The target is a DUF2478 domain-containing protein from Hyphomicrobiales.

Target sequence: MTTAFPLLAAVRYGKDDAIDALLEAVVRDLQARGARVAGYVQRESDTGAGCCPTTHLEDVTSGVRHVISQPLGAGARGCRLDPQALAALCGELQARLAGGVDLLVLNRFGKGESQGHGFRVAIERAMLDGVPVLTAVHDTYLPAWLDFAGDYAASLAPSRAEVDAWARAALRRTEEPA

Starting binder sequence: SVEFTEEERKAIEELKRAFEEQKKKRNKERFLKFFHLNNEFLLMIRKSPEKKKEFLKMVEELMKELR

Predicted starting complex, target first:
């Protein structure tokens, strides 16, 4: 096999890894170096309502936060992801990709993405356009990620150095000619 | 019209074969081999905006065959 560099990568993480902080730090460093990074990092907030925390996605370009969780309704415990919010964000990402992006970051590759939903379409659009994609996969979904990724994507350790190395190599490899 | 080199034509044929091969698979397996070959081809032709435009048009036509 000629040495092919995978432009899709997921950081494997477990319960003790501060994955959102890791992704944010990587993204902010790349942005400080001039990279056009699009996508979302995940935020959890305590709403004070006594139920599960509210999940937000923060747009890494604008800083705008979007609620993507919704309560299950009266009498139900917990929250669920809001499909309409996710669809709207996915549409925004596809528009953003058309405007020029050096790297796409997505907070998670999880159950929805493994089943062909969520941000799966945006990942595929980015890959068709030759835009590197960085995401994260919880240990729970690792088998589904490996089935999806095969030999054509990278599985990264939850190590800042390893993720930085992949991201910088991906950006160098896809850099537009002068 | 854009003219691809022999090497480029062979790469296009390989990625089209991967597309057809993976189109027959179950939905959950997706087209990652095809996407990989697509990305390698974009790197191969990165210095030619004309080839890039023609190739991306071809890819969009292939993707229309999916529902």

Every structure and binding effect described here is a computational prediction, not a measurement.

## Variant 1: position 56

Q: Does swapping the binder's leucine 56 to lysine give stronger predicted binding than the starting sequence?

A: Yes, and this variant becomes the parent sequence, on which the next swaps are made. In the binder's third helix, Leu56 grazes target Leu128, whereas Lys56 grazes target Asp129. A positive side chain plausibly suits that acidic neighbour, though the contact is light.

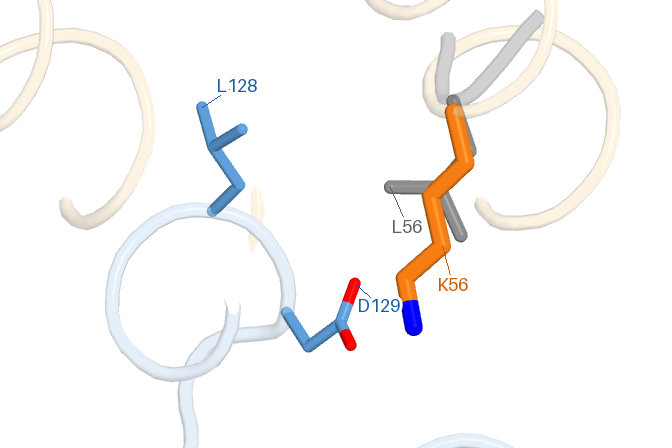
Leucine 56 to lysine near target Leu128 and Asp129, with the old side chain gray, the new one orange and target residues blue. Dashes in these pictures mark polar contacts in a single prediction; the text goes by what most predictions agree on, which may be fewer bonds.

## Variant 2: positions 31, 35 and 46

Q: Is predicted binding weaker or stronger with phenylalanine 31 to methionine, phenylalanine 35 to leucine and arginine 46 to lysine?

A: Neither, so the parent sequence stays. In the second helix, Leu35 covers target Glu124, Met127 and Leu128 as Phe35 does, suggesting that a smaller hydrophobic group can serve. Met31 adds only a faint touch on target Glu124. In the following loop, Lys46 trades light contact with the target's tail for a hydrogen bond to its Arg173 backbone.

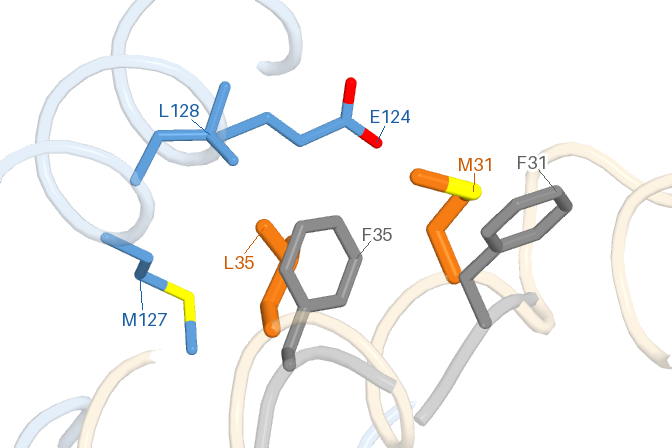
Phenylalanine 35 to leucine and phenylalanine 31 to methionine, with target Glu124, Met127 and Leu128.

## Variant 3: position 40

Q: What happens to binding when the binder carries glutamate 40 to glutamine?

A: It is predicted to improve, and the swap is kept. Both side chains rest against target Ala4 from the second helix, but glutamine also hydrogen-bonds to the backbone of target Phe5. Its amide can donate a hydrogen bond, which a carboxylate cannot, and this may explain the gain. Binder His36 also picks up a bond to the backbone of target Tyr152.

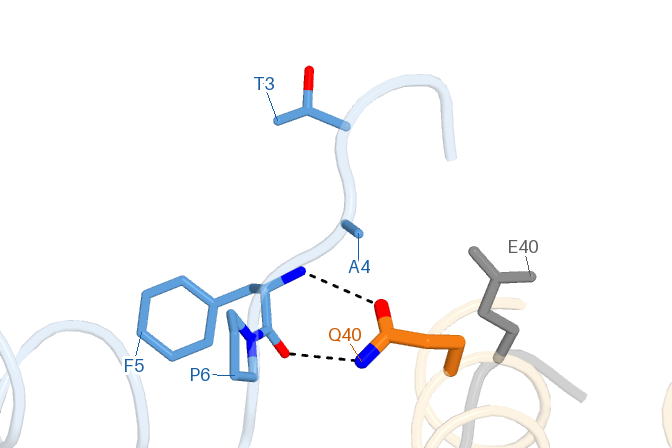
Glutamate 40 to glutamine beside target Ala4 and Phe5.

## Variant 4: positions 29, 34 and 43

Q: Do glutamate 29 to methionine, phenylalanine 34 to tyrosine and leucine 43 to valine strengthen predicted binding?

A: No, it weakens, and the swaps are dropped. Leu43, in the second helix, nestles against target Leu7, Arg173 and Thr174, while the shorter valine only skims the first two. That loss may outweigh removing Glu29 from beside the like-charged target Asp147, though the swaps cannot be separated. Position 34 brushes target Leu128 either way.

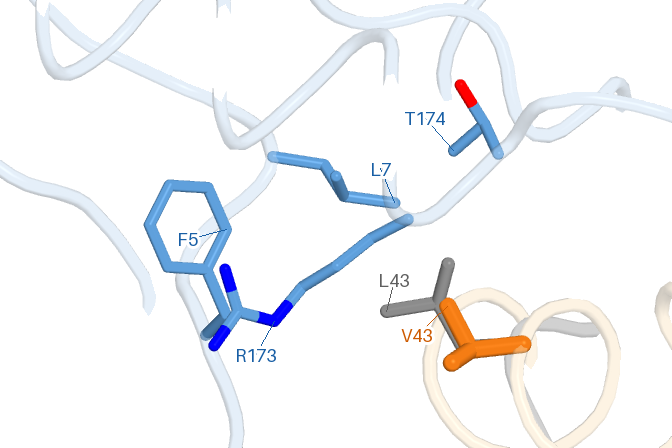
Leucine 43 to valine, with target Leu7, Arg173 and Thr174.

## Variant 5: positions 31, 40 and 43

Q: Weaker or stronger: the binder with phenylalanine 31 to tyrosine, glutamine 40 to alanine and leucine 43 to arginine?

A: Weaker in the prediction, so the parent sequence stands. Tyr31 adds hydrogen bonds to target Arg120 and Glu124, but Ala40 loses glutamine's hold on target Ala4 and Phe5. Arg43 forms a salt bridge with target Glu176 while crowding the positive target Arg173. The binder shifts, and the new polar contacts apparently fail to compensate.

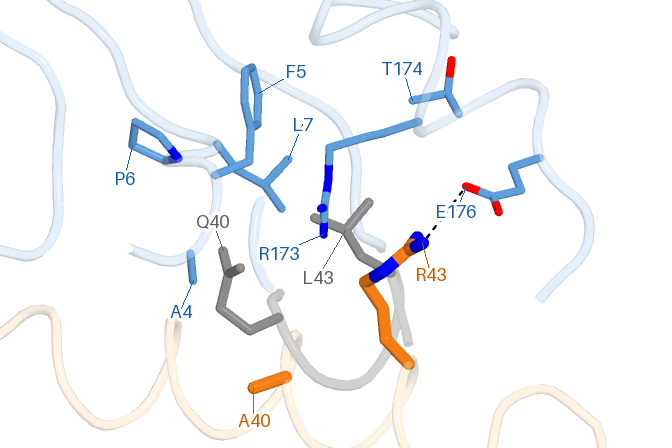
Leucine 43 to arginine and glutamine 40 to alanine, with target Ala4, Phe5, Arg173 and Glu176.

## Variant 6: position 43

Q: What happens to binding with leucine 43 to glutamine alone?

A: It is predicted to deteriorate, and leucine stays. Glutamine merely brushes target Phe5, Leu7 and Arg173, and binder Gln40 loses its backbone hydrogen bond. This lone swap suggests that the site needs leucine's snug, nonpolar fit.

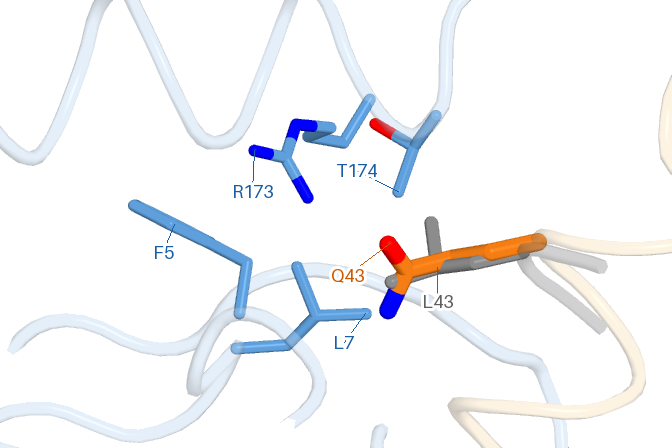
Leucine 43 to glutamine among target Phe5, Leu7, Arg173 and Thr174.

## Variant 7: position 43

Q: Does leucine 43 to lysine bring stronger predicted binding than the parent sequence?

A: No, it weakens sharply, and the swap is discarded. Lysine gives up leucine's packing and sets a positive charge beside target Arg173, probably adding repulsion to the loss. Binder His36 and Asn38 also lose hydrogen bonds to the target's backbone.

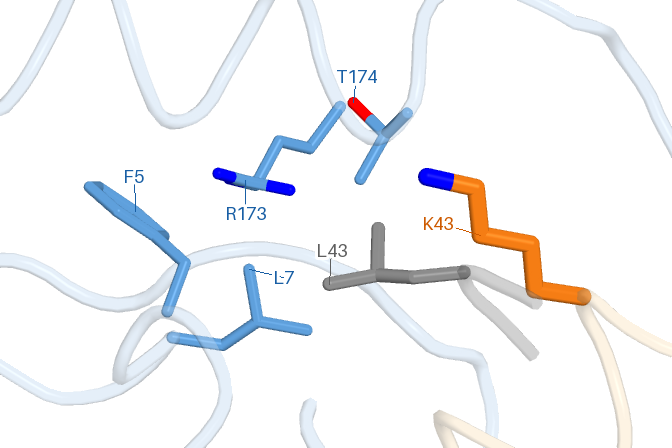
Leucine 43 to lysine, with target Leu7, Arg173 and Thr174.

## Variant 8: positions 32 and 39

Q: Is predicted binding weaker or stronger with leucine 32 to methionine and asparagine 39 to threonine?

A: Stronger, and both second-helix swaps enter the parent sequence. Met32 keeps leucine's contacts with target Met127, Phe148 and Tyr152 but lets go of Leu8 and Ala149. Thr39 lies against target Leu7 and Met127, as asparagine does, and its methyl group may suit them better. Binder Glu29 also no longer sits close to target Asp147. These contacts do not reveal which swap matters.

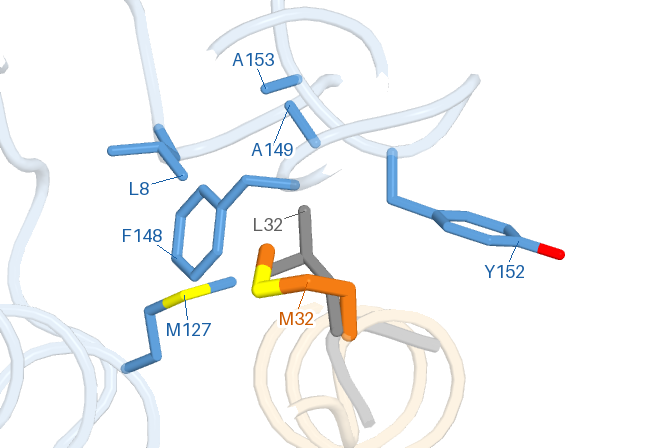
Leucine 32 to methionine, with target Met127, Phe148 and Tyr152.

## Variant 9: positions 29 and 30

Q: What happens to binding with glutamate 29 to tyrosine and arginine 30 to tyrosine?

A: It is predicted to stay level, and neither is kept. Position 29 bonds to target Arg120 through its own backbone, which either residue can offer. Tyr30 replaces arginine's salt bridge to target Asp147 with packing and retains a hydrogen bond to that residue, perhaps an even trade.

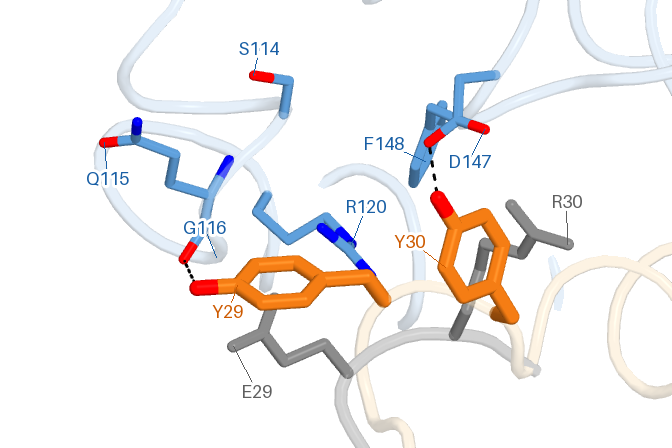
Glutamate 29 to tyrosine and arginine 30 to tyrosine, near target Arg120 and Asp147.

## Variant 10: positions 35, 38 and 43

Q: Do phenylalanine 35 to asparagine, asparagine 38 to glutamine and leucine 43 to methionine strengthen predicted binding?

A: No, it is far weaker, and all are dropped. The binder cannot be placed reliably, so only the old contacts offer clues. Phe35 covers target Met127 and Leu128, Asn38 hydrogen-bonds to their backbone, and Leu43 sits against target Leu7. Losing hydrophobic cover or lengthening the amide could be costly, but no single swap can be blamed.

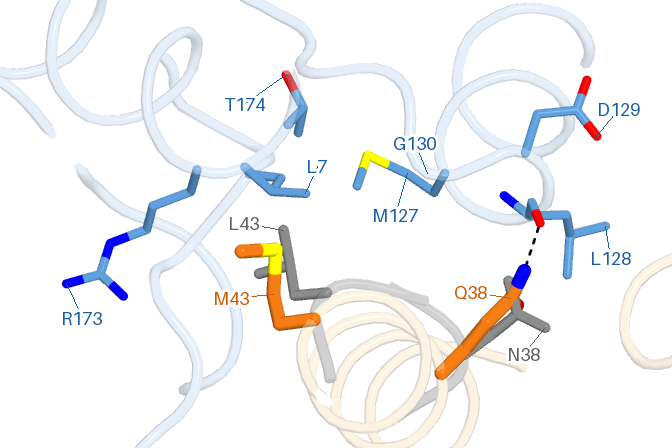
Leucine 43 to methionine and asparagine 38 to glutamine, with target Leu7, Met127, Leu128 and Arg173.

## Variant 11: position 63

Q: Weaker or stronger: the binder with methionine 63 to tryptophan?

A: Neither, by prediction, so methionine remains. Both residues lean on target Leu128 from the third helix. The larger ring finds no new partner, so extra bulk seems tolerated but unrewarded.

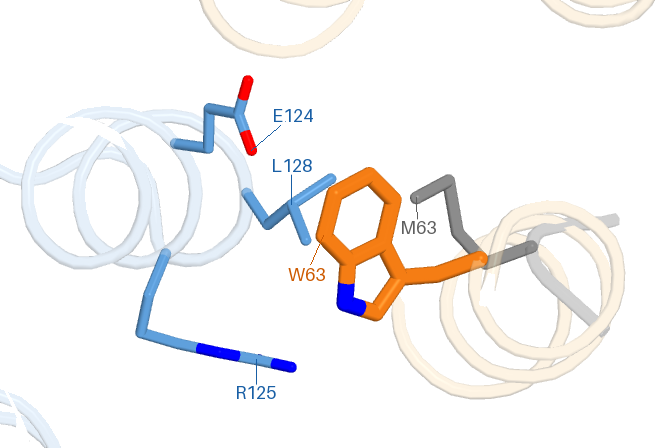
Methionine 63 to tryptophan beside target Leu128.

## Variant 12: position 40

Q: What happens to binding with glutamine 40 to lysine?

A: It is predicted to deteriorate greatly, and glutamine stays. Lysine holds neither target Ala4 nor the Phe5 backbone, and binder Leu43 and Arg46 lose contact with target Arg173. Since glutamate also does worse than glutamine, a neutral amide appears to suit this spot better than either charge.

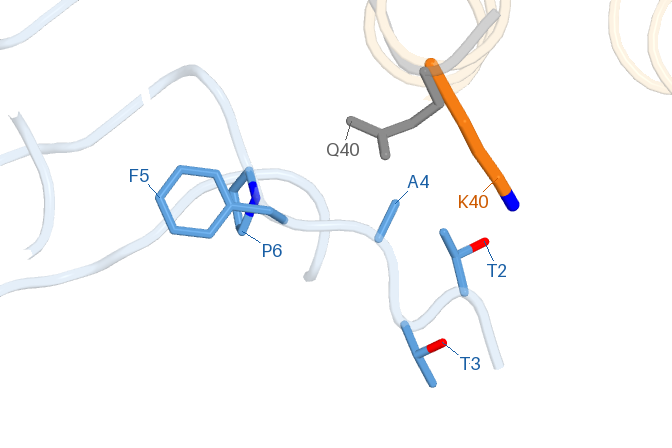
Glutamine 40 to lysine near target Ala4 and Phe5.

## Variant 13: positions 33 and 38

Q: Do lysine 33 to valine and asparagine 38 to arginine give stronger predicted binding?

A: No, it falls steeply, and the parent sequence is unchanged. No trustworthy bound arrangement emerges. In the parent sequence, Lys33 lies along target Tyr152 and Asn38 grips the backbone of target Met127 and Leu128. Valine may be too short for the first role, or arginine too long for the second.

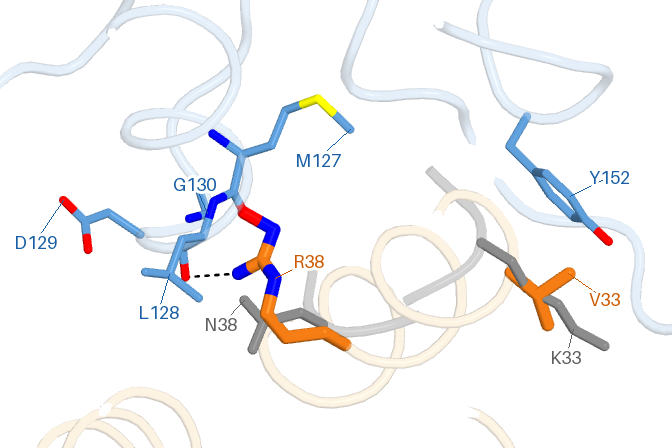
Asparagine 38 to arginine and lysine 33 to valine, with target Met127, Leu128 and Tyr152.

## Variant 14: positions 22, 31 and 36

Q: Is predicted binding weaker or stronger with glutamine 22 to leucine, phenylalanine 31 to methionine and histidine 36 to phenylalanine?

A: Stronger, and all three carry forward. Phe36 meets target Tyr152 as histidine does, but with a more hydrophobic ring, and binder Glu29 gains a hydrogen bond to that tyrosine. Met31 just reaches target Glu124, while position 22, in the first helix, stays off the interface. The credit cannot be assigned to any one swap.

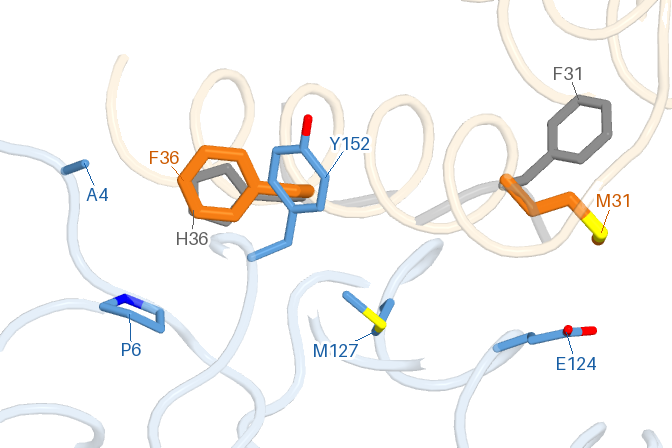
Histidine 36 to phenylalanine and phenylalanine 31 to methionine, with target Glu124 and Tyr152.

## Variant 15: positions 35 and 36

Q: What happens to binding with phenylalanine 35 to leucine and phenylalanine 36 to histidine?

A: It is predicted to hold level, so both phenylalanines stay. Leu35 again preserves the contacts with target Glu124, Met127 and Leu128. His36 still meets target Tyr152 and bonds to its backbone, while binder Glu29 loses its bond to that residue. Either ring seems workable at 36.

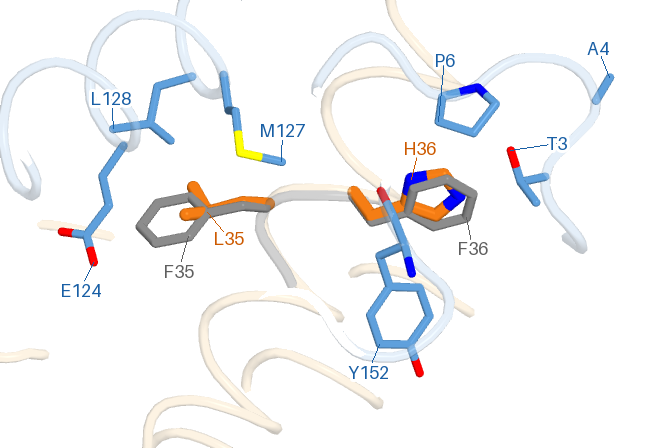
Phenylalanine 35 to leucine and phenylalanine 36 to histidine, with target Met127, Leu128 and Tyr152.

## Variant 16: positions 39, 40 and 42

Q: Do threonine 39 to leucine, glutamine 40 to leucine and leucine 42 to isoleucine strengthen predicted binding?

A: No, it is much weaker, with no dependable placement of the binder, and the swaps are dropped. In the parent sequence, Thr39 fits against target Leu7 and Met127, Gln40 bonds to the target's Phe5 backbone, and Leu42 rests on target Asp129. Leucine cannot make glutamine's bond and may be too bulky at 39, though the cause remains uncertain.

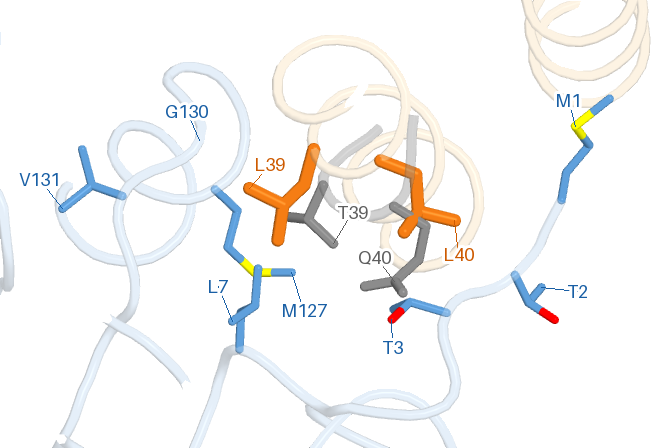
Threonine 39 to leucine and glutamine 40 to leucine, with target Thr3, Leu7 and Met127.

## What this target wants

The best design is variant 14, predicted to bind far more strongly than the starting sequence.

Final binder sequence: SVEFTEEERKAIEELKRAFEELKKKRNKERMMKFFFLNTQFLLMIRKSPEKKKEFKKMVEELMKELR

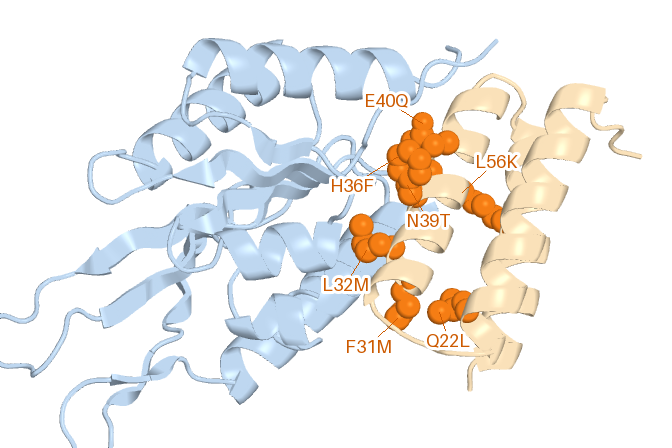
The final complex, with the target pale blue, the binder pale orange and side chains that differ from the start as orange spheres.

The predictions favor an interface carried by the binder's second helix. The clearest preferences are leucine at 43, against target Leu7, Arg173 and Thr174, and glutamine at 40, bonding to the target's Phe5 backbone. Methionine at 32, phenylalanine or leucine at 35 and a ring at 36 cover the surface formed by target Met127, Leu128, Phe148 and Tyr152. Compact polar residues appear to suit 38 and 39, asparagine and threonine respectively, though both are only tested alongside other swaps.

Around this core, the models favor lysine at 56 near target Asp129. The final design also pairs binder Lys28, Lys52 and Glu60 with target Asp147, Glu176 and Arg125, salt bridges that no swap tests directly.

The predictions disfavor polar or positive side chains at 43 and a charge at 40, especially lysine at either. Extra bulk at 63 brings no predicted gain, and replacing Asn38 looks risky, since both variants that change it lose a reliable bound structure.